Biochemist: What are we starting from?

Structural biologist: The target is a TGS domain-containing protein from a Dehalococcoidales bacterium: MELTQLDDDAAEGFRAEFGITEPGLDRIIKLSYELLGLISFFTIASDEVKAWSIPKGTDALKAAGKIHSDMERGFIRAEVISYNDMVKCGSLSEAHKKGLLRLEGKSYIVQDGDVITFLFNV

The starting design is a 93-residue minibinder: GILARVRRSIRLILRDYRRFLLDLFEQNEERLSDEDFRARIREVFRETREILKEIFREAAGEEFAEEVDEIVEELVDELEEDIEEEIERRIRQ

This is the structural model for those sequences.
Amino acid sequence: MELTQLDDDAAEGFRAEFGITEPGLDRIIKLSYELLGLISFFTIASDEVKAWSIPKGTDALKAAGKIHSDMERGFIRAEVISYNDMVKCGSLSEAHKKGLLRLEGKSYIVQDGDVITFLFNV
Amino acid sequence: GILARVRRSIRLILRDYRRFLLDLFEQNEERLSDEDFRARIREVFRETREILKEIFREAAGEEFAEEVDEIVEELVDELEEDIEEEIERRIRQ
């Protein structure tokens, strides 16, 4: 009984050292993107943020196709804001009001950390 | 002790890292048969060992550096082997 509780307490003590594991994981993930030649962009739908990995140098048309072929086929434009600008504004609505959204076409080269809304017509 | 904490912390990092790698592979499945991409994956594991050694030598203290290195090598070798098997499985399908 008490040995089982001691094991649980030891496990809880290791979780309390979370400050080492999270930065270590972040470094390894960042290294992975760099060495594999990948970047991330983000989409927001219904208050959910989703990350997508694509080769560095991928254009917006191909990035839209990563999400769904309809978005590539019916591509109209990409509305882009950097992650840093998005965080500073607190919402996409505020970023829009401040004129921080950029309108980009098919050949825009997606940058790491871009938050993108694809407009398309099916 | 400290070395048990080191081992537990590395296992937690690598558990979450495994999930990240599998998701990344699913999103880039067409590249898994590209030998240049495979070589870069092996390089990622080499550098992962060095990063974890750096972090956990500092955390545990220099008197435990050899033991830390052994734990890192053991656990990253396990993950790398598991990942290579998973990659081969996906290529064959």
């Amino acid at each position: 009984m008490e040995l089982t509780q001691l094991d649980d307490d030891a496990a809880e003590g290791f979780r309390a050292e979370f400050g080492i594991t999270e930065p270590g994981l972040d470094r390894i993930i960042k290294l992975s993107y760099e060495l594999l030649g990948l970047i991330s962009f983000f989409t927001i739908a219904s208050d959910e943020v989703k990350a997508w990995s694509i080769p560095k140098g991928t254009d917006a048309l191909k990035a839209a196709g990563k999400i769904h072929s309809d978005m590539e086929r019916g591509f109209i434009r990409a509305e882009v804001i950097s992650y840093n600008d998005m965080v500073k504004c607190g919402s996409l609505s505020e970023a829009h009001k401040k004129g921080l959204l950029r309108l980009e076409g098919k050949s825009y080269i997606v940058q790491d950390g871009d938050v993108i809304t694809f407009l398309f017509n099916v | 002790g400290i070395l048990a904490r080191v081992r537990r912390s590395i296992r937690l990092i690598l558990r979450d890292y495994r999930r990240f790698l599998l998701d990344l592979f699913e999103q880039n499945e067409e590249r898994l048969s590209d030998e240049d991409f495979r070589a870069r994956i092996r390089e990622v594991f080499r550098e992962t060992r060095e990063i974890l050694k750096e972090i956990f030598r500092e955390a545990a203290g220099e008197e435990f550096a050899e033991e830390v290195d052994e734990i890192v090598e053991e656990l990253v070798d396990e993950l790398e082997e598991d990942i290579e098997e998973e990659i081969e499985r996906r290529i064959r399908q």

Its first and third helices lie along a largely hydrophobic helical stretch of the target, from Ile20 to Leu36. Near the end of the first helix, the binder's Gln27 and Asn28 hydrogen-bond to Ser53 on a target strand. All structures and outcomes here are computed rather than measured, with each sequence change judged by how a prediction rates the interface.

Biochemist: What does Arg31→Lys/Glu47→Pro do?

Structural biologist: Predicted affinity is lower. Lys31, in the second helix, remains peripheral. In the third, Glu47 rests on target Leu31 and Leu35, but proline reaches only Leu31. Binder Arg40 and Glu43 also leave target Leu35, so proline may be distorting the helix.

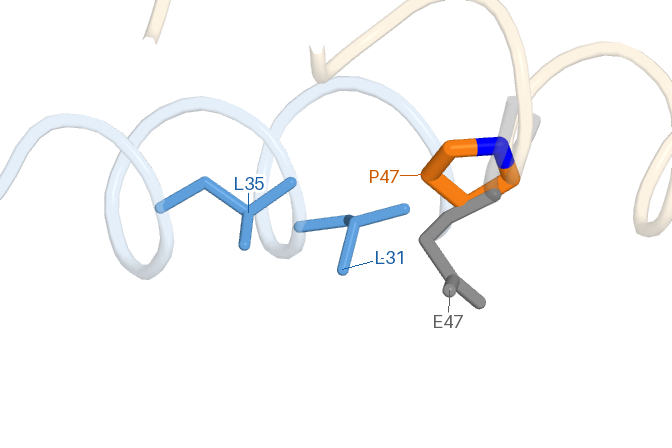
Glu47→Pro near target Leu31 and Leu35, with the old side chain gray, the new one orange and target residues blue. Dashes in these pictures mark polar contacts in a single prediction; the text goes by what most predictions agree on, which may be fewer bonds.

Biochemist: And Tyr17→Phe/Ile51→Arg?

Structural biologist: This mutant also has lower predicted affinity. Phe17, in the first helix, keeps tyrosine's packing on target Leu25 and Ile28 but lacks the hydroxyl that bonds to Ser32. In the third helix, Arg51 trades packing on target Arg27 and Leu31 for a positive charge beside that arginine. Either could hurt.

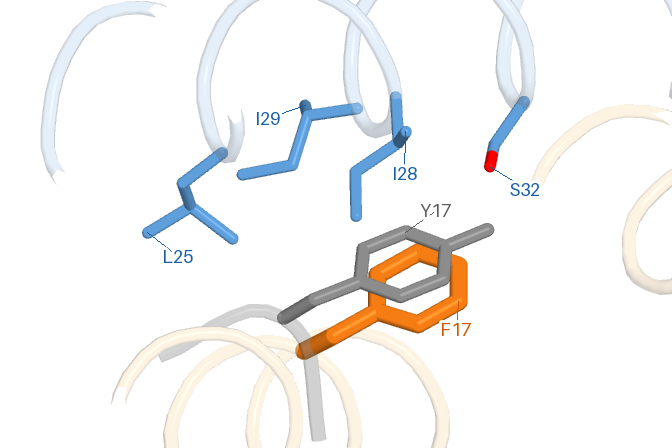
Tyr17→Phe with target Leu25, Ile28, Ile29 and Ser32.

Biochemist: What about Arg8→Glu/Arg31→Lys/Glu47→Leu/Glu54→Gln?

Structural biologist: Predicted affinity is about the same. Positions 8 and 31 hardly engage the target, and Leu47 still meets target Leu31. Gln54 gives up the third helix's salt bridge to target Arg27, suggesting that this pairing is dispensable.

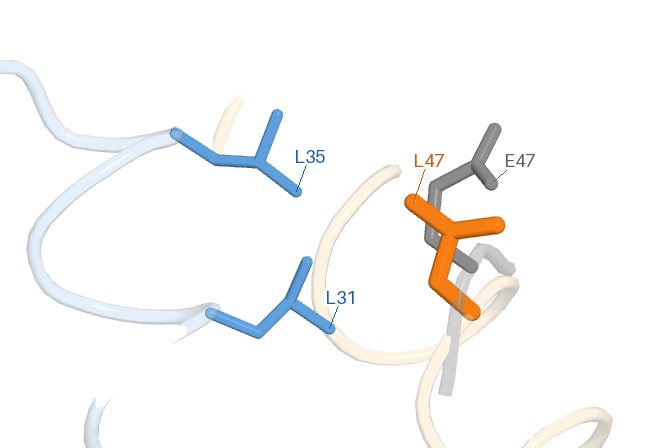
Glu47→Leu beside target Leu31 and Leu35.

Biochemist: How does Asn28→Ser/Phe37→Val fare?

Structural biologist: Predicted affinity is far lower. In the loop, Ser28 loses asparagine's packing on target Leu38 and its hydrogen bond to Ser53. In the third helix, Val37 only grazes target Leu36, which binder Leu24 and Val44 also release. The shorter side chains probably leave this end underfilled.

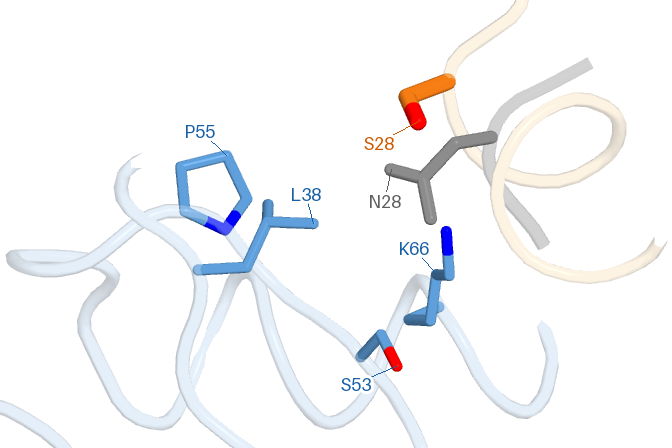
Asn28→Ser with target Leu38, Ser53, Pro55 and Lys66.

Biochemist: And Tyr17→Thr/Arg40→Tyr?

Structural biologist: Again predicted affinity is much lower, and the binder has no reliable placement, so I cannot describe new contacts. Threonine removes the ring lying on target Leu25 and Ile28. Tyr40 replaces a flexible third-helix arginine that covers target Leu35 and Leu36 and bonds to Leu35's backbone.

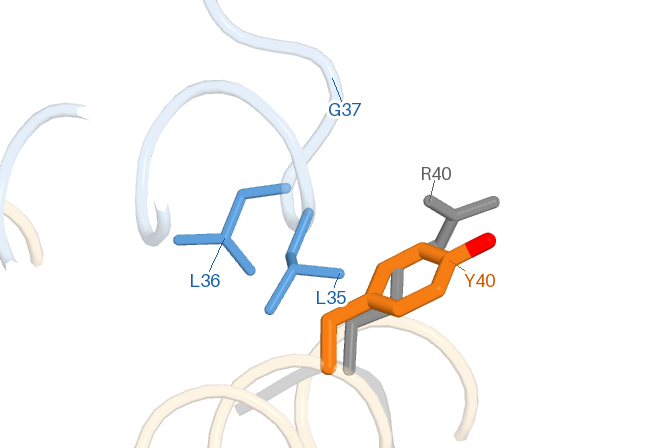
Arg40→Tyr near target Leu35, Leu36 and Gly37.

Biochemist: What happens with Leu24→Phe/Gln27→Arg/Arg31→Asn/Ile55→Leu?

Structural biologist: Predicted affinity falls a long way, and the docking is again uncertain. Positions 31 and 55 start with only marginal contact. Phenylalanine might crowd the first helix where Leu24 meets target Leu36 and Leu38, while arginine might disrupt Gln27's bonds and repel target Lys66.

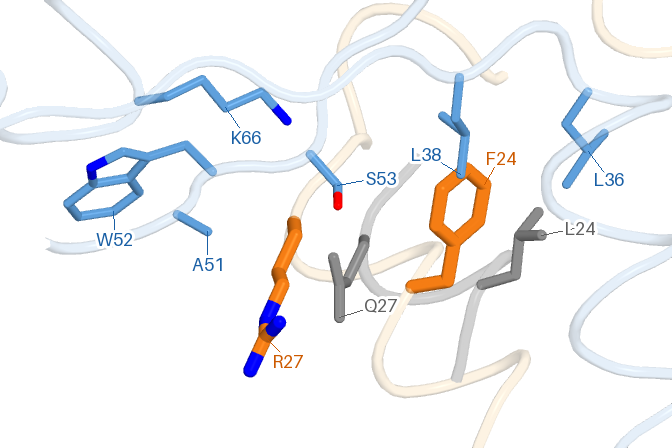
Leu24→Phe/Gln27→Arg with target Leu36, Leu38, Ala51, Trp52, Ser53 and Lys66.

Biochemist: And Phe20→Ile/Phe37→Gln/Glu54→Asp/Ile55→Leu?

Structural biologist: There is little change in predicted affinity. Phe20, in the first helix, spans target Ile29, Ser32 and Tyr33, whereas isoleucine keeps just Ile29. Asp54 loses the salt bridge and Leu55 stays marginal. New hydrogen bonds may compensate: Gln37 to target Leu36's backbone, and Asn28 to target Lys66 and Ser53's backbone.

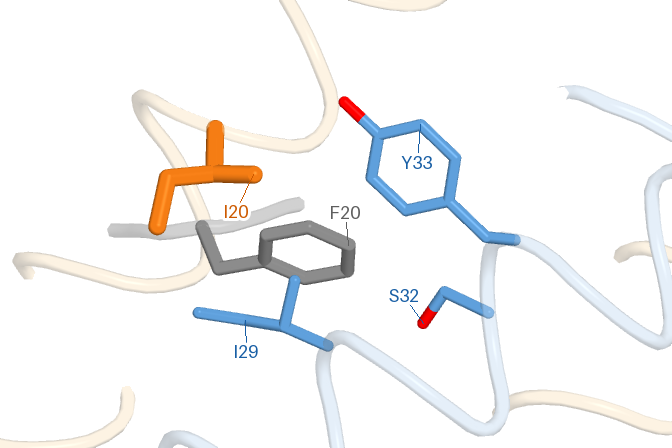
Phe20→Ile beside target Ile29, Ser32 and Tyr33.

Biochemist: What of Asn28→Gln/Arg31→Tyr?

Structural biologist: Predicted affinity holds roughly level. Gln28 retains an amide, still lies on target Leu38 and bonds to Ser53 through its backbone, which plausibly preserves asparagine's role. Tyr31 settles against target Pro55 without evident net benefit.

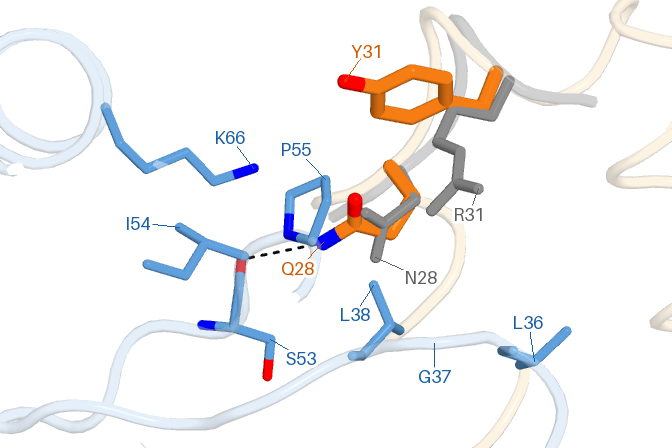
Asn28→Gln/Arg31→Tyr with target Leu36, Gly37, Leu38, Ser53, Ile54, Pro55 and Lys66.

Biochemist: And Arg5→Ser/Phe20→Pro/Leu24→Ile/Asn28→Leu?

Structural biologist: Predicted affinity drops. Ser5, early in the first helix, bonds to target Glu17, and Ile24 adds packing on target Ser32 and Tyr33. But Pro20 keeps only target Ile29 and may strain its helix. Leu28 packs against target Leu38 and Pro55 yet cannot hydrogen-bond through its side chain, and binder Gln27 loses its bond to target Ser53's backbone.

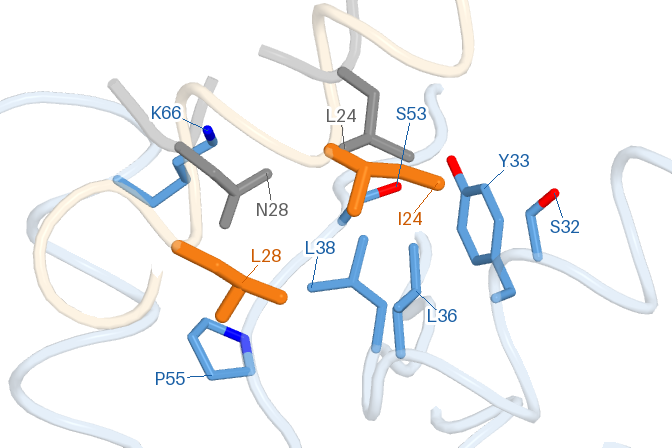
Leu24→Ile/Asn28→Leu with target Ser32, Tyr33, Leu36, Leu38, Ser53, Pro55 and Lys66.

Biochemist: How about Arg5→Asn/Asn28→Asp/Ile41→Phe/Leu52→Val?

Structural biologist: The prediction is for lower affinity. Asn5 has no lasting contact. Asp28 leaves target Leu38 and Ser53, perhaps because its side chain cannot donate a hydrogen bond. In the third helix, Phe41 gains packing on target Leu36, while the shorter Val52 loses target Ile28.

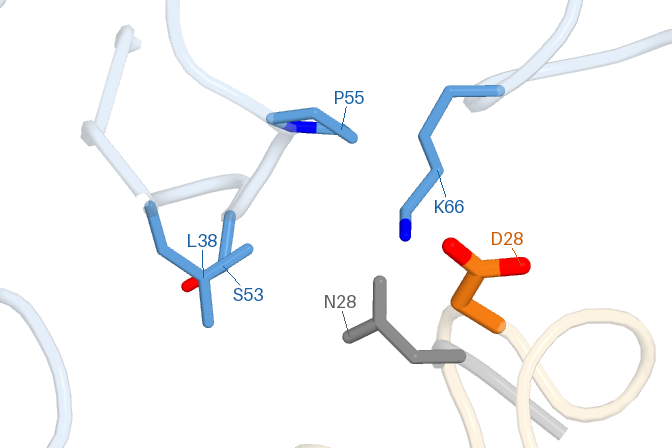
Asn28→Asp near target Leu38, Ser53, Pro55 and Lys66.

Biochemist: And Arg5→Ala/Ser9→Ala/Gln27→Glu/Glu47→Asn?

Structural biologist: Predicted affinity is lower here too. The alanines sit at the interface's fringe, and Asn47 keeps glutamate's packing. Glu27 loses the hydrogen bonds to target Ser53 and Lys66, so the missing amide is the likeliest cause, though it isn't isolated.

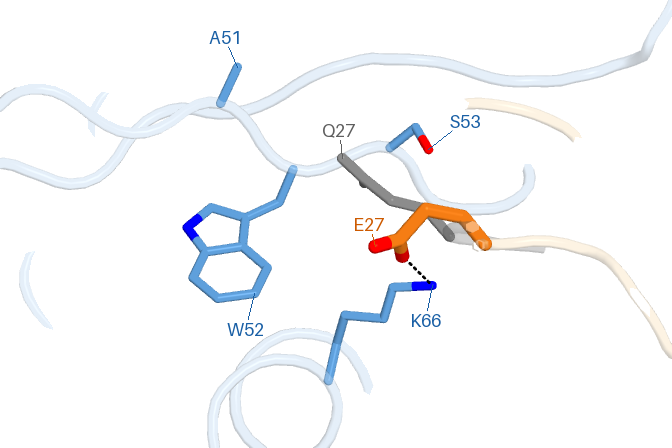
Gln27→Glu with target Ala51, Trp52, Ser53 and Lys66.

Biochemist: What does Phe20→Thr/Phe56→Tyr give?

Structural biologist: Much the same predicted affinity. Thr20 touches only target Ile29, and Tyr56, in the third helix, gives up packing on target Ile20 and merely brushes Thr21. Neither phenylalanine appears essential.

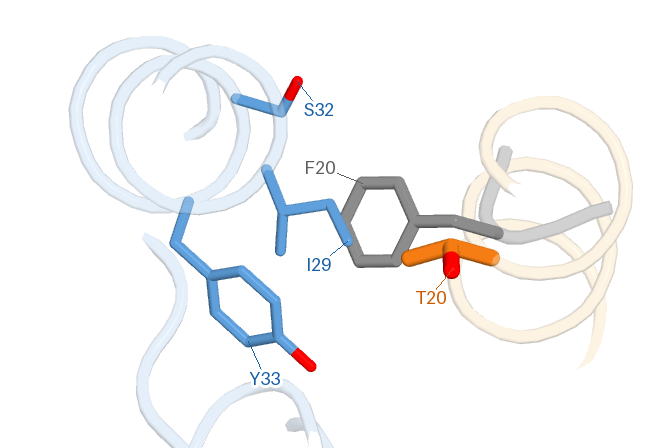
Phe20→Thr beside target Ile29, Ser32 and Tyr33.

Biochemist: And Arg40→Lys/Glu54→Asp?

Structural biologist: Predicted affinity is essentially unchanged. Lys40 lets go of target Leu35, backbone bond included, but its long chain still covers Leu36, which may suffice. Asp54 forms no salt bridge with target Arg27. The starting sequence remains the working design.

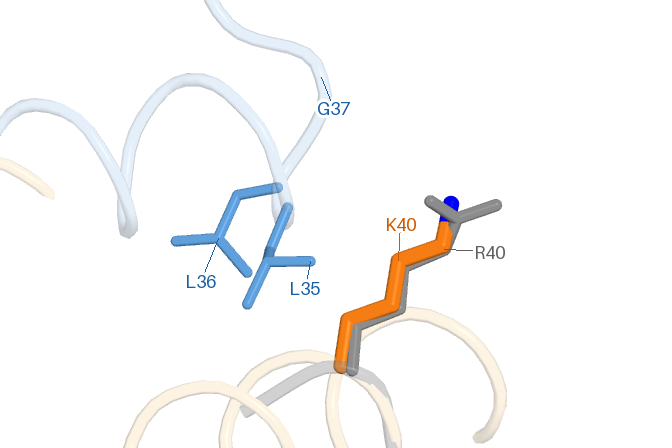
Arg40→Lys near target Leu35, Leu36 and Gly37.

Biochemist: What about Leu24→Ile/Ile51→Val?

Structural biologist: Predicted affinity is higher, and this becomes the working design. Ile24 keeps target Leu38 and exchanges Leu36 for Tyr33. Val51 keeps target Arg27 and exchanges Leu31 for Ile28. These branched hydrophobic side chains may fit the surface better, but neither earns sole credit, and Ile24 also occurs in the Pro20 mutant, where predicted affinity is lower.

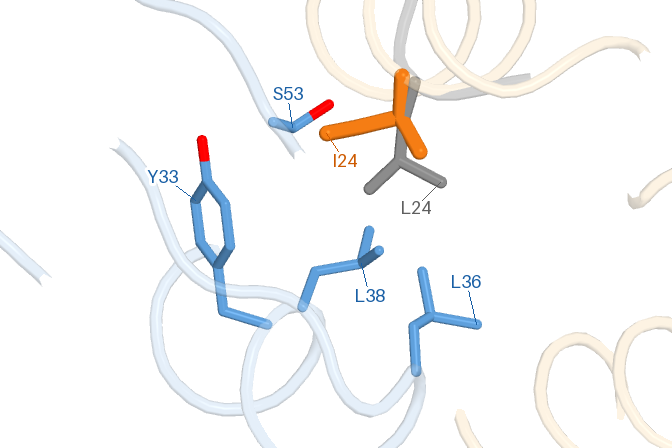
Leu24→Ile with target Tyr33, Leu36, Leu38 and Ser53.

Biochemist: On that background, Arg5→Ala/Arg31→Leu/Glu35→Pro/Thr48→Val?

Structural biologist: Predicted affinity rises, so all four carry forward. Ala5 and Pro35 make no steady contact, and Leu31 touches target Pro55 less than arginine does. Val48 offers target Ile28 a methyl in place of threonine's hydroxyl, and binder Asn28 gains a bond to target Ser53's backbone, though binder Gln27 and Arg40 lose bonds to the target's backbone. Proline might steady the third helix's start, but the contacts don't clearly explain the gain.

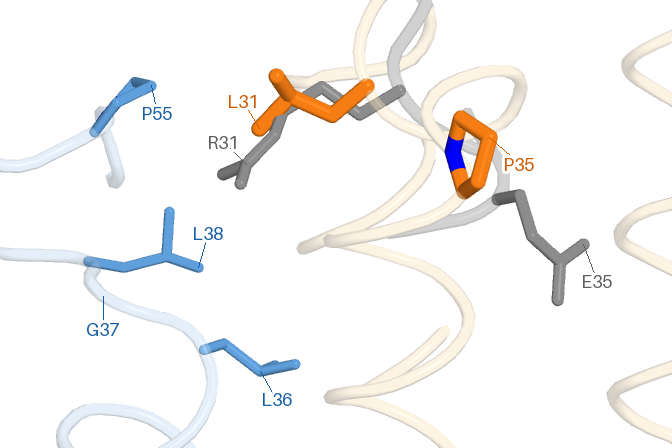
Arg31→Leu/Glu35→Pro with target Leu36, Gly37, Leu38 and Pro55.

Biochemist: And Ile2→Val/Val6→Ala/Glu30→Asp/Ile41→Trp?

Structural biologist: This has lower predicted affinity than the working design. Positions 2 and 6 stay clear of the target. In the second helix, the shorter Asp30 loses glutamate's salt bridge to target Lys66. Trp41 packs against target Leu36, but its bulk may shift the binder, since Gln27 and Asn28 lose bonds to target Ser53's side chain.

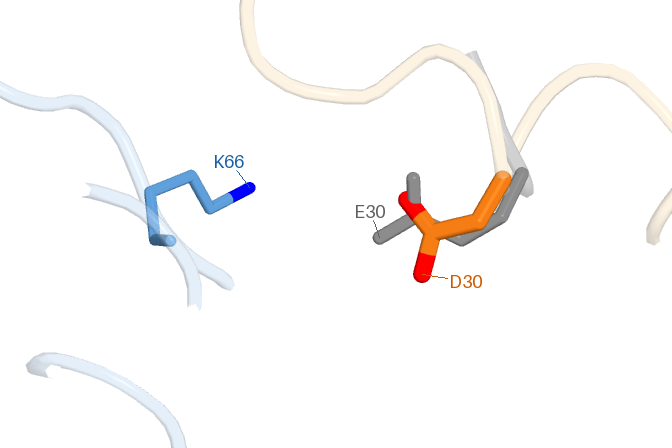
Glu30→Asp near target Lys66.

Biochemist: What about Tyr17→Trp/Glu47→Ala?

Structural biologist: Predicted affinity barely moves, so the working design stands. Trp17 loses target Leu25 but keeps Ile28 and the bond to Ser32, presumably through its ring NH. Ala47 retains target Leu31 while releasing Leu35.

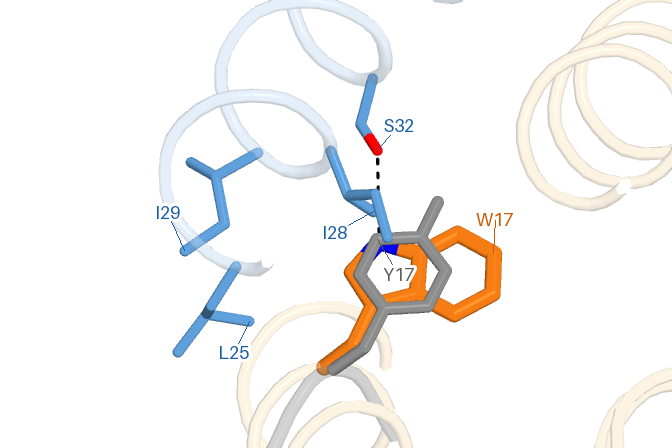
Tyr17→Trp with target Leu25, Ile28, Ile29 and Ser32.

Biochemist: Which design is best overall?

Structural biologist: The one carrying Arg5→Ala/Leu24→Ile/Arg31→Leu/Glu35→Pro/Thr48→Val/Ile51→Val, with a confidently modelled interface and higher predicted affinity than the start: GILAAVRRSIRLILRDYRRFLLDIFEQNEELLSDPDFRARIREVFREVREVLKEIFREAAGEEFAEEVDEIVEELVDELEEDIEEEIERRIRQ

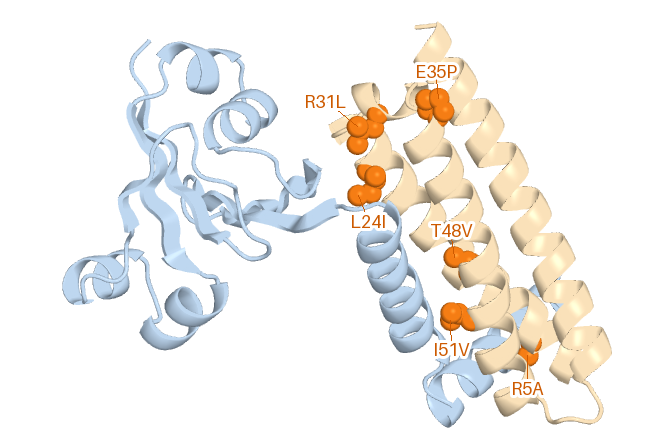
The final complex, with the target pale blue, the binder pale orange and side chains that differ from the start as orange spheres.

Biochemist: So what does this target want from a binder?

Structural biologist: Every mutant combines substitutions, so these are inferences. The predictions favor an aromatic hydrogen-bond donor at binder position 17, facing target Ile28 and Ser32, and amides at 27 and 28, facing target Ser53. They favor modest hydrophobic side chains along the target helix, as with Ile24, Val48 and Val51, alongside Phe37 and a long Arg or Lys at 40 over target Leu36, and Glu30 near target Lys66. Positions 20, 47 and 54 accept varied replacements. The predictions disfavor losing those donors or amides, proline within the contacting helices, arginine facing target Arg27 or Lys66, and added aromatic bulk at 24, 40 or 41.